Side-chain swaps in a nanobody against a UspA domain-containing protein

The target was a UspA domain-containing protein from Bacillota, possibly a single domain of it: MTKILVPVDGSPNSDKAIHYALTLARCKDDLLIFLNVQPNYNTPNIKRFATQEQIKVMQEETSKEVLDHSLEIAKDSIAPIRTLLRTGDPGREICKEAQESAVDSIVMGYRGLGAVKRAILGSVATHVLHETSCPVTIVP

The starting binder was a nanobody (VHH): EVQLVESGGGVVQPGGSLRLSCVASRIDIEFYTIAWYRQTPGNQRDWLATITSDGRTKYADSVKGRFTVSRDNAKNTVYLQMNSLRPEDTALYYCRDTTWDYWGQGTLVTVSS

This is the structural model for those sequences.
Amino acid sequence: MTKILVPVDGSPNSDKAIHYALTLARCKDDLLIFLNVQPNYNTPNIKRFATQEQIKVMQEETSKEVLDHSLEIAKDSIAPIRTLLRTGDPGREICKEAQESAVDSIVMGYRGLGAVKRAILGSVATHVLHETSCPVTIVP
Amino acid sequence: EVQLVESGGGVVQPGGSLRLSCVASRIDIEFYTIAWYRQTPGNQRDWLATITSDGRTKYADSVKGRFTVSRDNAKNTVYLQMNSLRPEDTALYYCRDTTWDYWGQGTLVTVSS
Repeated sequence: MTKILVPVDGSPNSDKAIHYALTLARCKDDLLIFLNVQPNYNTPNIKRFATQEQIKVMQEETSKEVLDHSLEIAKDSIAPIRTLLRTGDPGREICKEAQESAVDSIVMGYRGLGAVKRAILGSVATHVLHETSCPVTIVP
Repeated sequence: EVQLVESGGGVVQPGGSLRLSCVASRIDIEFYTIAWYRQTPGNQRDWLATITSDGRTKYADSVKGRFTVSRDNAKNTVYLQMNSLRPEDTALYYCRDTTWDYWGQGTLVTVSS
């Protein structure tokens, strides 16, 4: 049984990471965990216009769009897929979930939605590589 | 639907011990990774310990050396042995199946003099 954590954000690079993870998790006994991390919207500007409950609903709705997209890409998966939402800093939350769930590896994209420089490894991927104790595959 | 039920909580004096149980239904816990968490009011759940299906264990630094997670697959149960309890260990304790992200309803532990 191989448990693979796949951080997803709806970007083309996370879509490529999903495809690669499908080639690794080929058995019904394997597990893919699609993790979406939403930011904490605890800035003064957002708090002036939204309650904590409204923020939670927005996080859940935005995450559902990303996770549904990712599930569609993986619709032919033989391995079961679990989806998960966390809030906070993406690199930190990815490493926490990998540890807490004792995953066997992380498969993630080279960059996410926020990356603008093509030559630089994304900040989330850099954080994960420095902080995690399990194998990480970066998918270009 | 998977159900996890925690038990064994209660009131204990500082320095005491408790053993919590997480009993699973509708799955063979033998094939699952189970983690323990605790939560105080107004705070996020804190991860404590994880036991994998093959018996590997991991612990948060805050409980290492005091807490031990174990499994009894014949009873479909995962245990959390908590020793040398302190007032700051007072919390609602949950078990979690990290495969399907099912959570129990929690068992209350109170450490007070």

Residues are numbered sequentially along each chain, not by an antibody scheme. Every structure and binding effect described here was predicted by computation, and none was measured.

The site on the target comprised a helix bearing Glu97, Gln99, Glu100 and Ser101, strand residues Lys3, Leu31, Ile33, Arg82, Leu84 and Arg86, and loop residues Met1, Pro80 and Ala102. The binder's framework residues Tyr37 and Trp47 met the helix, as did Thr50 of CDR2. Its CDR3, from Arg96 to Asp101, reached from the helix across the strands. This design served as the first lead.

1. Variant Thr98Ser/Asp101Arg had lower predicted affinity than the current lead. In CDR3, Thr98 had hydrogen-bonded to target Lys3 and rested against target Ser101, while Asp101 had lain against target Leu84. The variant could not be placed reliably on the target. The lost methyl group or the new positive charge near target Arg82 may have been responsible.

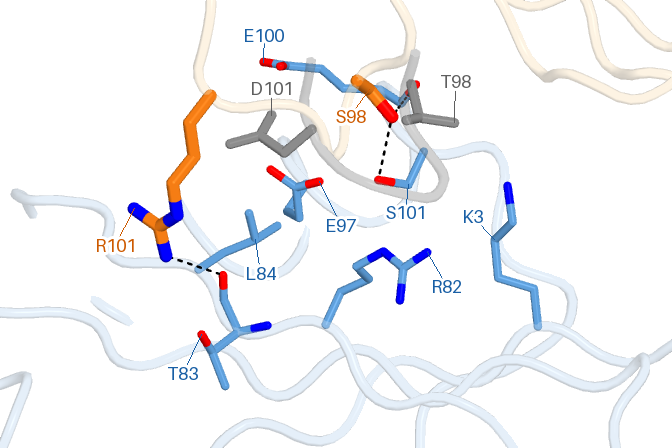
Thr98Ser/Asp101Arg near target Lys3, Arg82, Leu84 and Ser101, with old side chains in gray, new ones in orange and target residues in blue. Each close-up shows one of several predicted models, with close polar atoms joined by dashes; the description keeps to bonds found in a majority of the models.

2. The binder with Thr33Ser/Thr99Val was predicted to underperform the current lead by a wide margin. Thr33 in CDR1 had only grazed target Lys3 and Ser101, and Thr99 in CDR3 had leaned on target Leu31. No dependable binding geometry emerged. Valine keeps threonine's shape but lacks its hydroxyl, so polarity at position 99 may have mattered, although the two swaps were not separated.

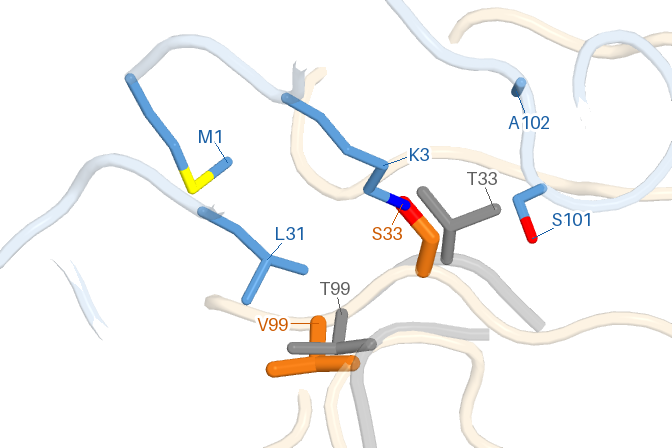
Thr33Ser/Thr99Val with target Lys3, Leu31 and Ser101.

3. With Thr98Glu/Asp101Thr, the binder was expected to bind far less avidly than the current lead. The swaps replaced the CDR3 side chains that had met target Lys3, Ser101 and Leu84, and the modelled complex became uncertain. Glutamate might in principle pair with the lysine, but it also brought extra length and a negative charge near target Glu100.

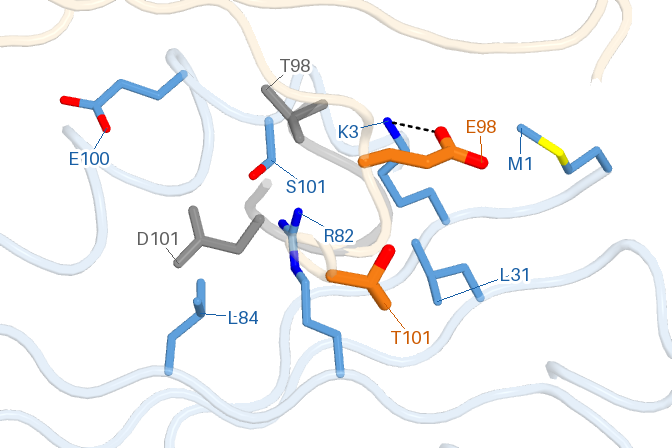
Thr98Glu/Asp101Thr with target Lys3, Leu84, Glu100 and Ser101.

4. What Ala35Asp/Thr50Met did was sharply reduce predicted binding. Ala35 in CDR1 had lightly touched target Glu100, whose backbone had formed a hydrogen bond with binder Thr50. Methionine lacks the hydroxyl for that bond, and aspartate would set one acid beside another. Both explanations remained inferences, since the variant had no trustworthy placement.

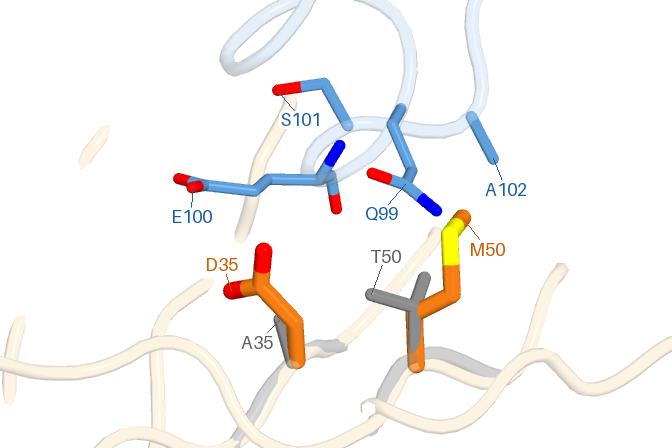
Ala35Asp/Thr50Met laid onto the earlier design's pose, with target Gln99, Glu100, Ser101 and Ala102.

5. Variant Asp54Glu/Lys58Ile roughly matched the current lead in predicted affinity. In CDR2, neither acid at position 54 made lasting contact with the target. Ile58 lay against target Ala102 as the lysine had, suggesting that this contact needed no charge. The starting design was retained.

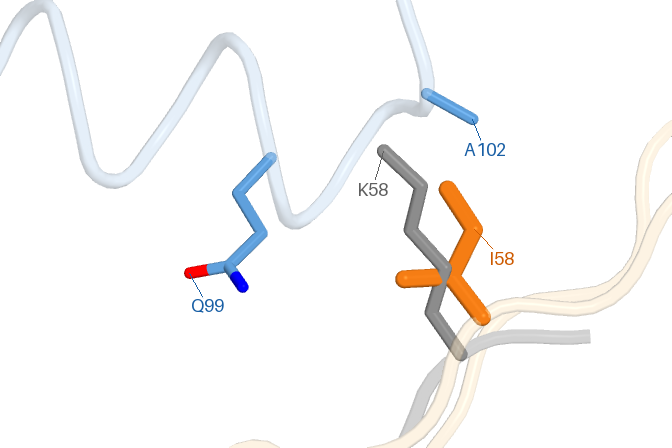
Lys58Ile with target Gln99 and Ala102.

6. The binder with Glu30Lys/Tyr32Asp was predicted to outbind the current lead by a large margin. Neither CDR1 position steadily touched the target before or after, and binder Thr99 lost its packing against target Leu31. The contacts therefore did not explain the gain. Both swaps were carried forward in the new lead.

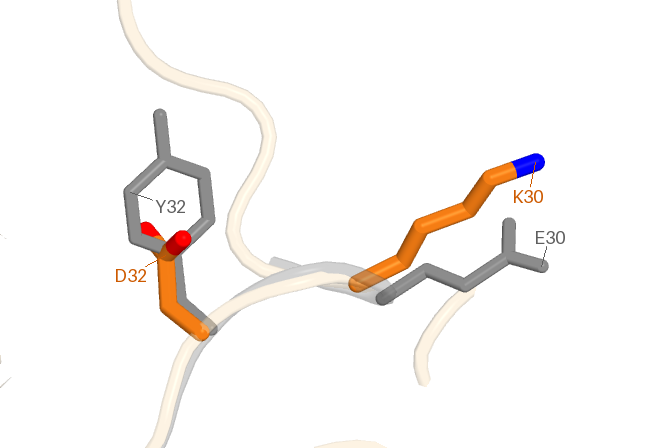
Glu30Lys/Tyr32Asp, with no target residue near enough to be drawn.

7. With Thr52Ile/Thr98Ser, the binder was expected to bind less avidly than the current lead. Ile52 in CDR2 settled against target Ala102, which threonine had only brushed, and Ser98 kept the contact with target Ser101. These contacts showed no obvious defect. However, Thr98Ser had also featured in variant 1, hinting that the branched threonine helped to shape CDR3.

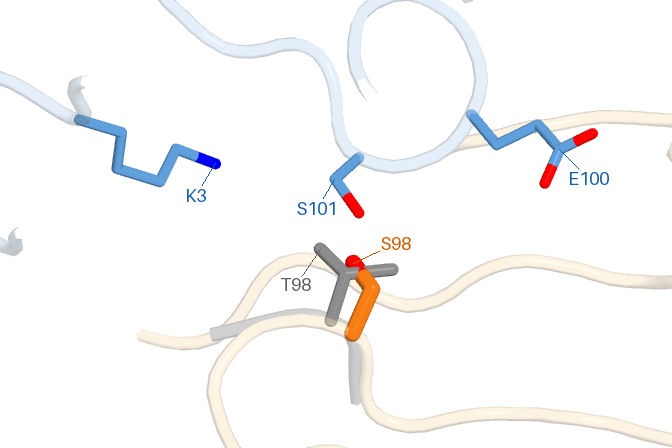
Thr98Ser with target Lys3, Glu100 and Ser101.

8. The computed effect of Asp32Tyr/Lys58Arg was to reduce binding. Binder Lys58 had only skimmed the target, whereas arginine hydrogen-bonded to the backbone of target Gln99 and lay against target Ala102. Binder position 32 still made no steady contact. Undoing part of variant 6 may have outweighed the new bond, although a cost from the arginine could not be excluded.

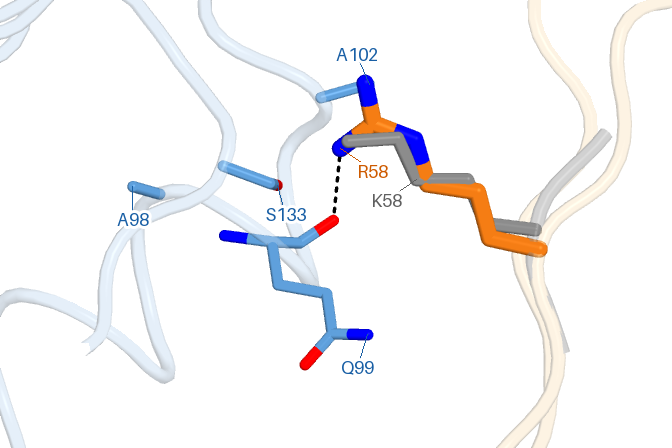
Lys58Arg with target Gln99, Ala102 and Ser133.

9. Variant Arg96Gln/Thr99Ile had far lower predicted affinity than the current lead. Binder Arg96 had formed a salt bridge with target Glu97, which neutral glutamine cannot reproduce. Thr99 had made glancing contact with target Lys3, Leu31 and Arg82, and isoleucine offered the two basic residues no polar group. Either swap could have accounted for the lack of a well-defined complex.

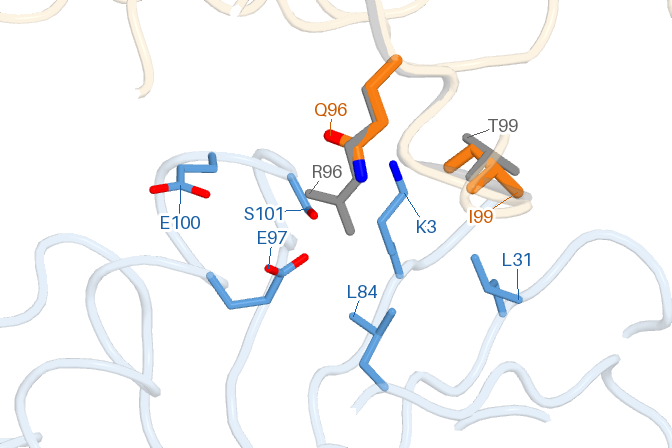
Arg96Gln/Thr99Ile laid onto the earlier design's pose, with target Lys3, Leu31 and Glu97.

10. The binder with Phe31Tyr/Thr99Asn was predicted to outbind the current lead substantially. Residue 31 in CDR1 merely grazed target Met1 in both forms. Asn99, by contrast, turned threonine's marginal contacts into a hydrogen bond to target Lys3, packing against target Leu31 and a backbone hydrogen bond to target Arg82. Binder Trp100 shifted from that arginine to the leucine, and binder Asp101 came to rest against the arginine. The amide's longer polar reach was the likelier cause, though it was not tested alone. Both swaps were carried forward.

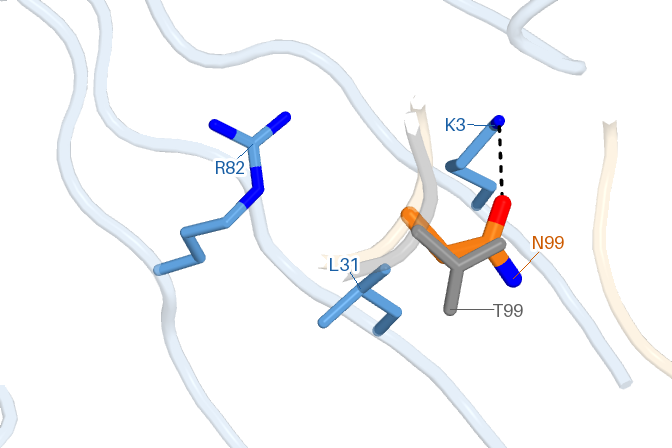
Thr99Asn with target Lys3, Leu31 and Arg82.

11. With Thr33Asp/Asn99Ile, the binder was expected to bind much less avidly than the current lead. Asp33 gained a salt bridge to target Lys3. Ile99 lay against target Met1 and Leu31 and kept the backbone bond to Arg82, but lost the hydrogen bond to Lys3. Binder Trp100 also left target Leu31 and Pro80. The new charge pair apparently could not compensate for a disturbed CDR3.

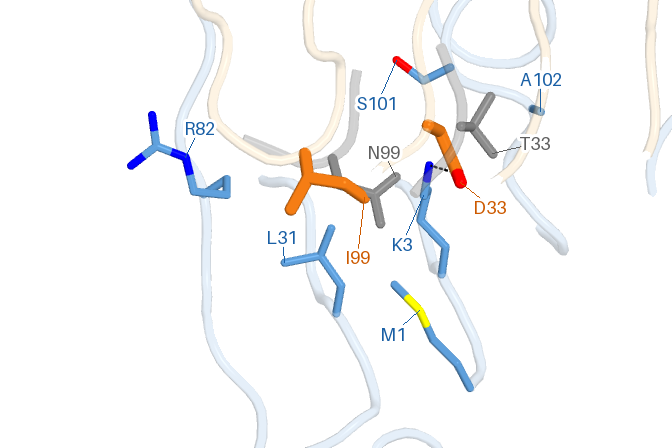
Thr33Asp/Asn99Ile with target Met1, Lys3, Leu31 and Arg82.

12. What Tyr31Thr/Thr33Ile did was leave predicted binding about as it was. Binder residue 31 still only brushed target Met1, suggesting that its aromatic ring was dispensable. Ile33 made firmer contact with target Ala102, and binder Lys58 gained a hydrogen bond to the backbone of target Gln99. These additions brought no net benefit, and the swaps were not kept.

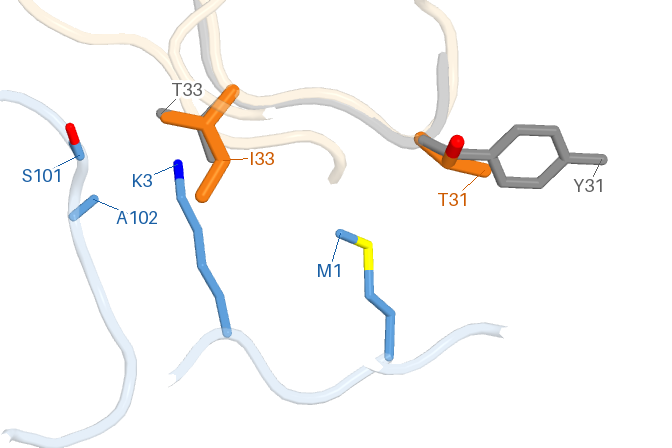
Tyr31Thr/Thr33Ile with target Met1, Lys3 and Ala102.

13. Variant Thr50Lys/Asp101Trp fell far below the current lead in predicted affinity. Binder Thr50 had bonded to the backbone of target Glu100, and binder Asp101 had rested against target Arg82. Both replacements were much larger, and no reliable complex was obtained. As in variant 4, a long side chain at position 50 may have crowded the helix, though the tryptophan could also have been at fault.

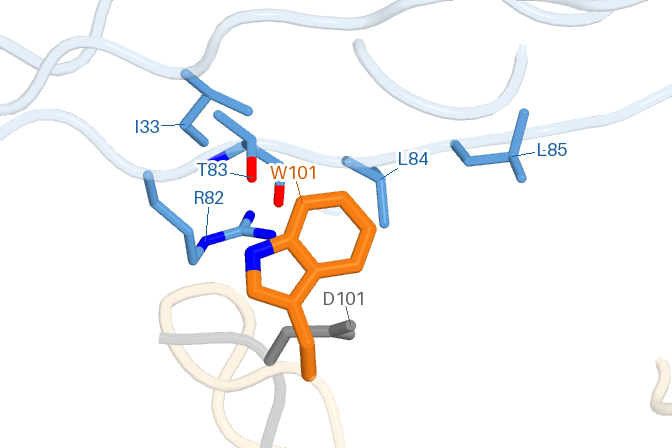
Asp101Trp laid onto the earlier design's pose, with target Ile33, Arg82 and Leu84.

14. The binder with Thr52Ile/Lys58Ser roughly matched the current lead in modelled binding and was not adopted. Ile52 again packed against target Ala102, while Ser58 gave up lysine's faint contacts with target Gln99 and Ala102. This edge of CDR2 seemed tolerant, which strengthened the suspicion that Thr98Ser had caused the decline in variant 7.

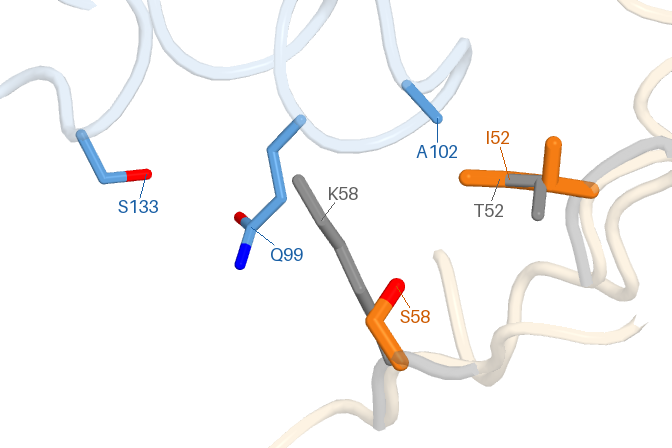
Thr52Ile/Lys58Ser with target Gln99, Ala102 and Ser133.

15. With Thr52Asp/Asn99Tyr, the binder was expected to bind far less avidly than the current lead. Asp52 made no lasting contact. Tyr99 still lay against target Leu31 but lost the bonds to target Lys3 and Arg82. Binder Thr98 also lost its backbone bond to that arginine, and binder Trp100 moved from the leucine back to the arginine. The bulky ring probably displaced the loop, although the aspartate may have contributed.

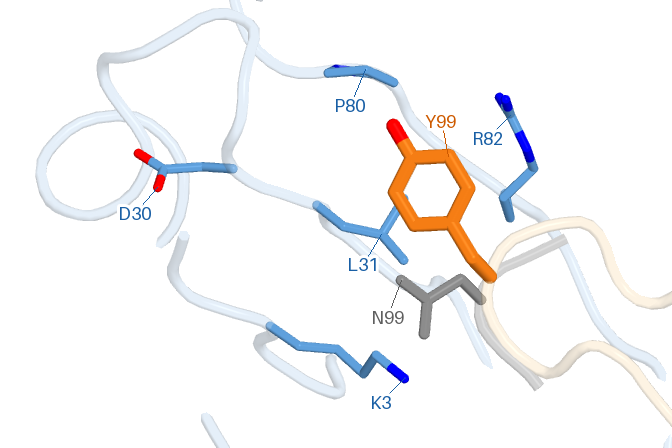
Asn99Tyr with target Lys3, Leu31, Pro80 and Arg82.

16. The predicted effect of Thr33Ile/Ala35Ser was to reduce binding. Ile33 rested against target Ala102, and Ser35 added a hydrogen bond to the backbone of target Glu100, a residue that alanine had only grazed. Because Thr33Ile had been tolerated in variant 12, suspicion fell on the serine. Stripping water from its hydroxyl may have cost more than the bond returned.

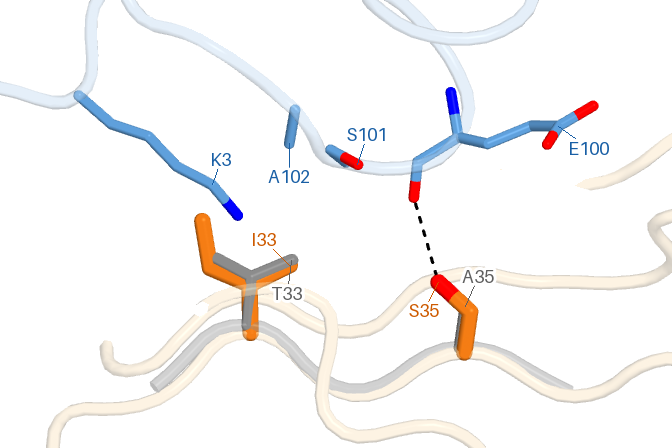
Thr33Ile/Ala35Ser with target Lys3, Glu100, Ser101 and Ala102.

The best design overall was variant 10, which carried Glu30Lys/Phe31Tyr/Tyr32Asp/Thr99Asn, had a confidently modelled interface and was predicted to bind far better than the start. Its sequence was: EVQLVESGGGVVQPGGSLRLSCVASRIDIKYDTIAWYRQTPGNQRDWLATITSDGRTKYADSVKGRFTVSRDNAKNTVYLQMNSLRPEDTALYYCRDTNWDYWGQGTLVTVSS

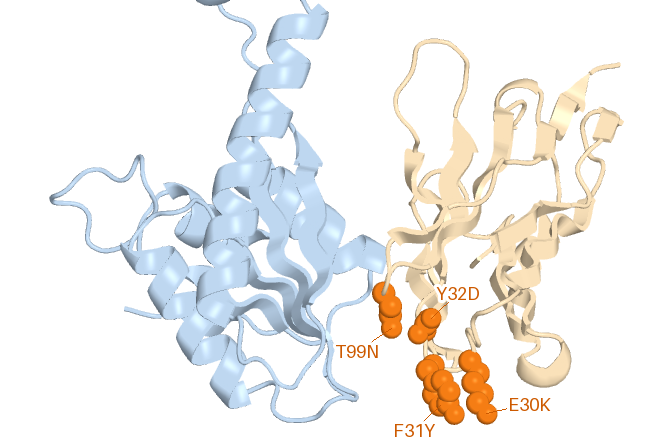
The whole final complex, with the target in pale blue, the binder in pale orange and the side chains that differ from the start as orange spheres.

The predictions favored a binder that held both the helix and the neighboring strands. At the helix, binder Tyr37 and the short, hydroxyl-bearing Thr50 hydrogen-bonded to target Glu100, Trp47 covered target Gln99 and Glu100, and the positive Arg96 paired with target Glu97 despite lying near target Arg82 and Arg86. At the strands, the predictions favored compact polar residues, Thr98 and Asn99, which bonded to target Lys3 and made backbone bonds to target Arg82. Beside them, binder Trp100 covered target Leu31 and Pro80, and binder Asp101 lay against target Arg82. Tyr37, Trp47 and Trp100 were never varied, so the case for aromatic rings there rested on contacts alone. The CDR1 pair Lys30 and Asp32 was also favored, for reasons the contacts did not reveal.

Binder positions 31, 33, 52 and 58 tolerated some swaps, but extra contacts at the last three brought no predicted gain. Although swaps were always tested in pairs, the predictions argued against hydrophobic or bulky residues at 99, long side chains at 50, polar ones at 35, and the replacement of Arg96, Thr98 or Asp101.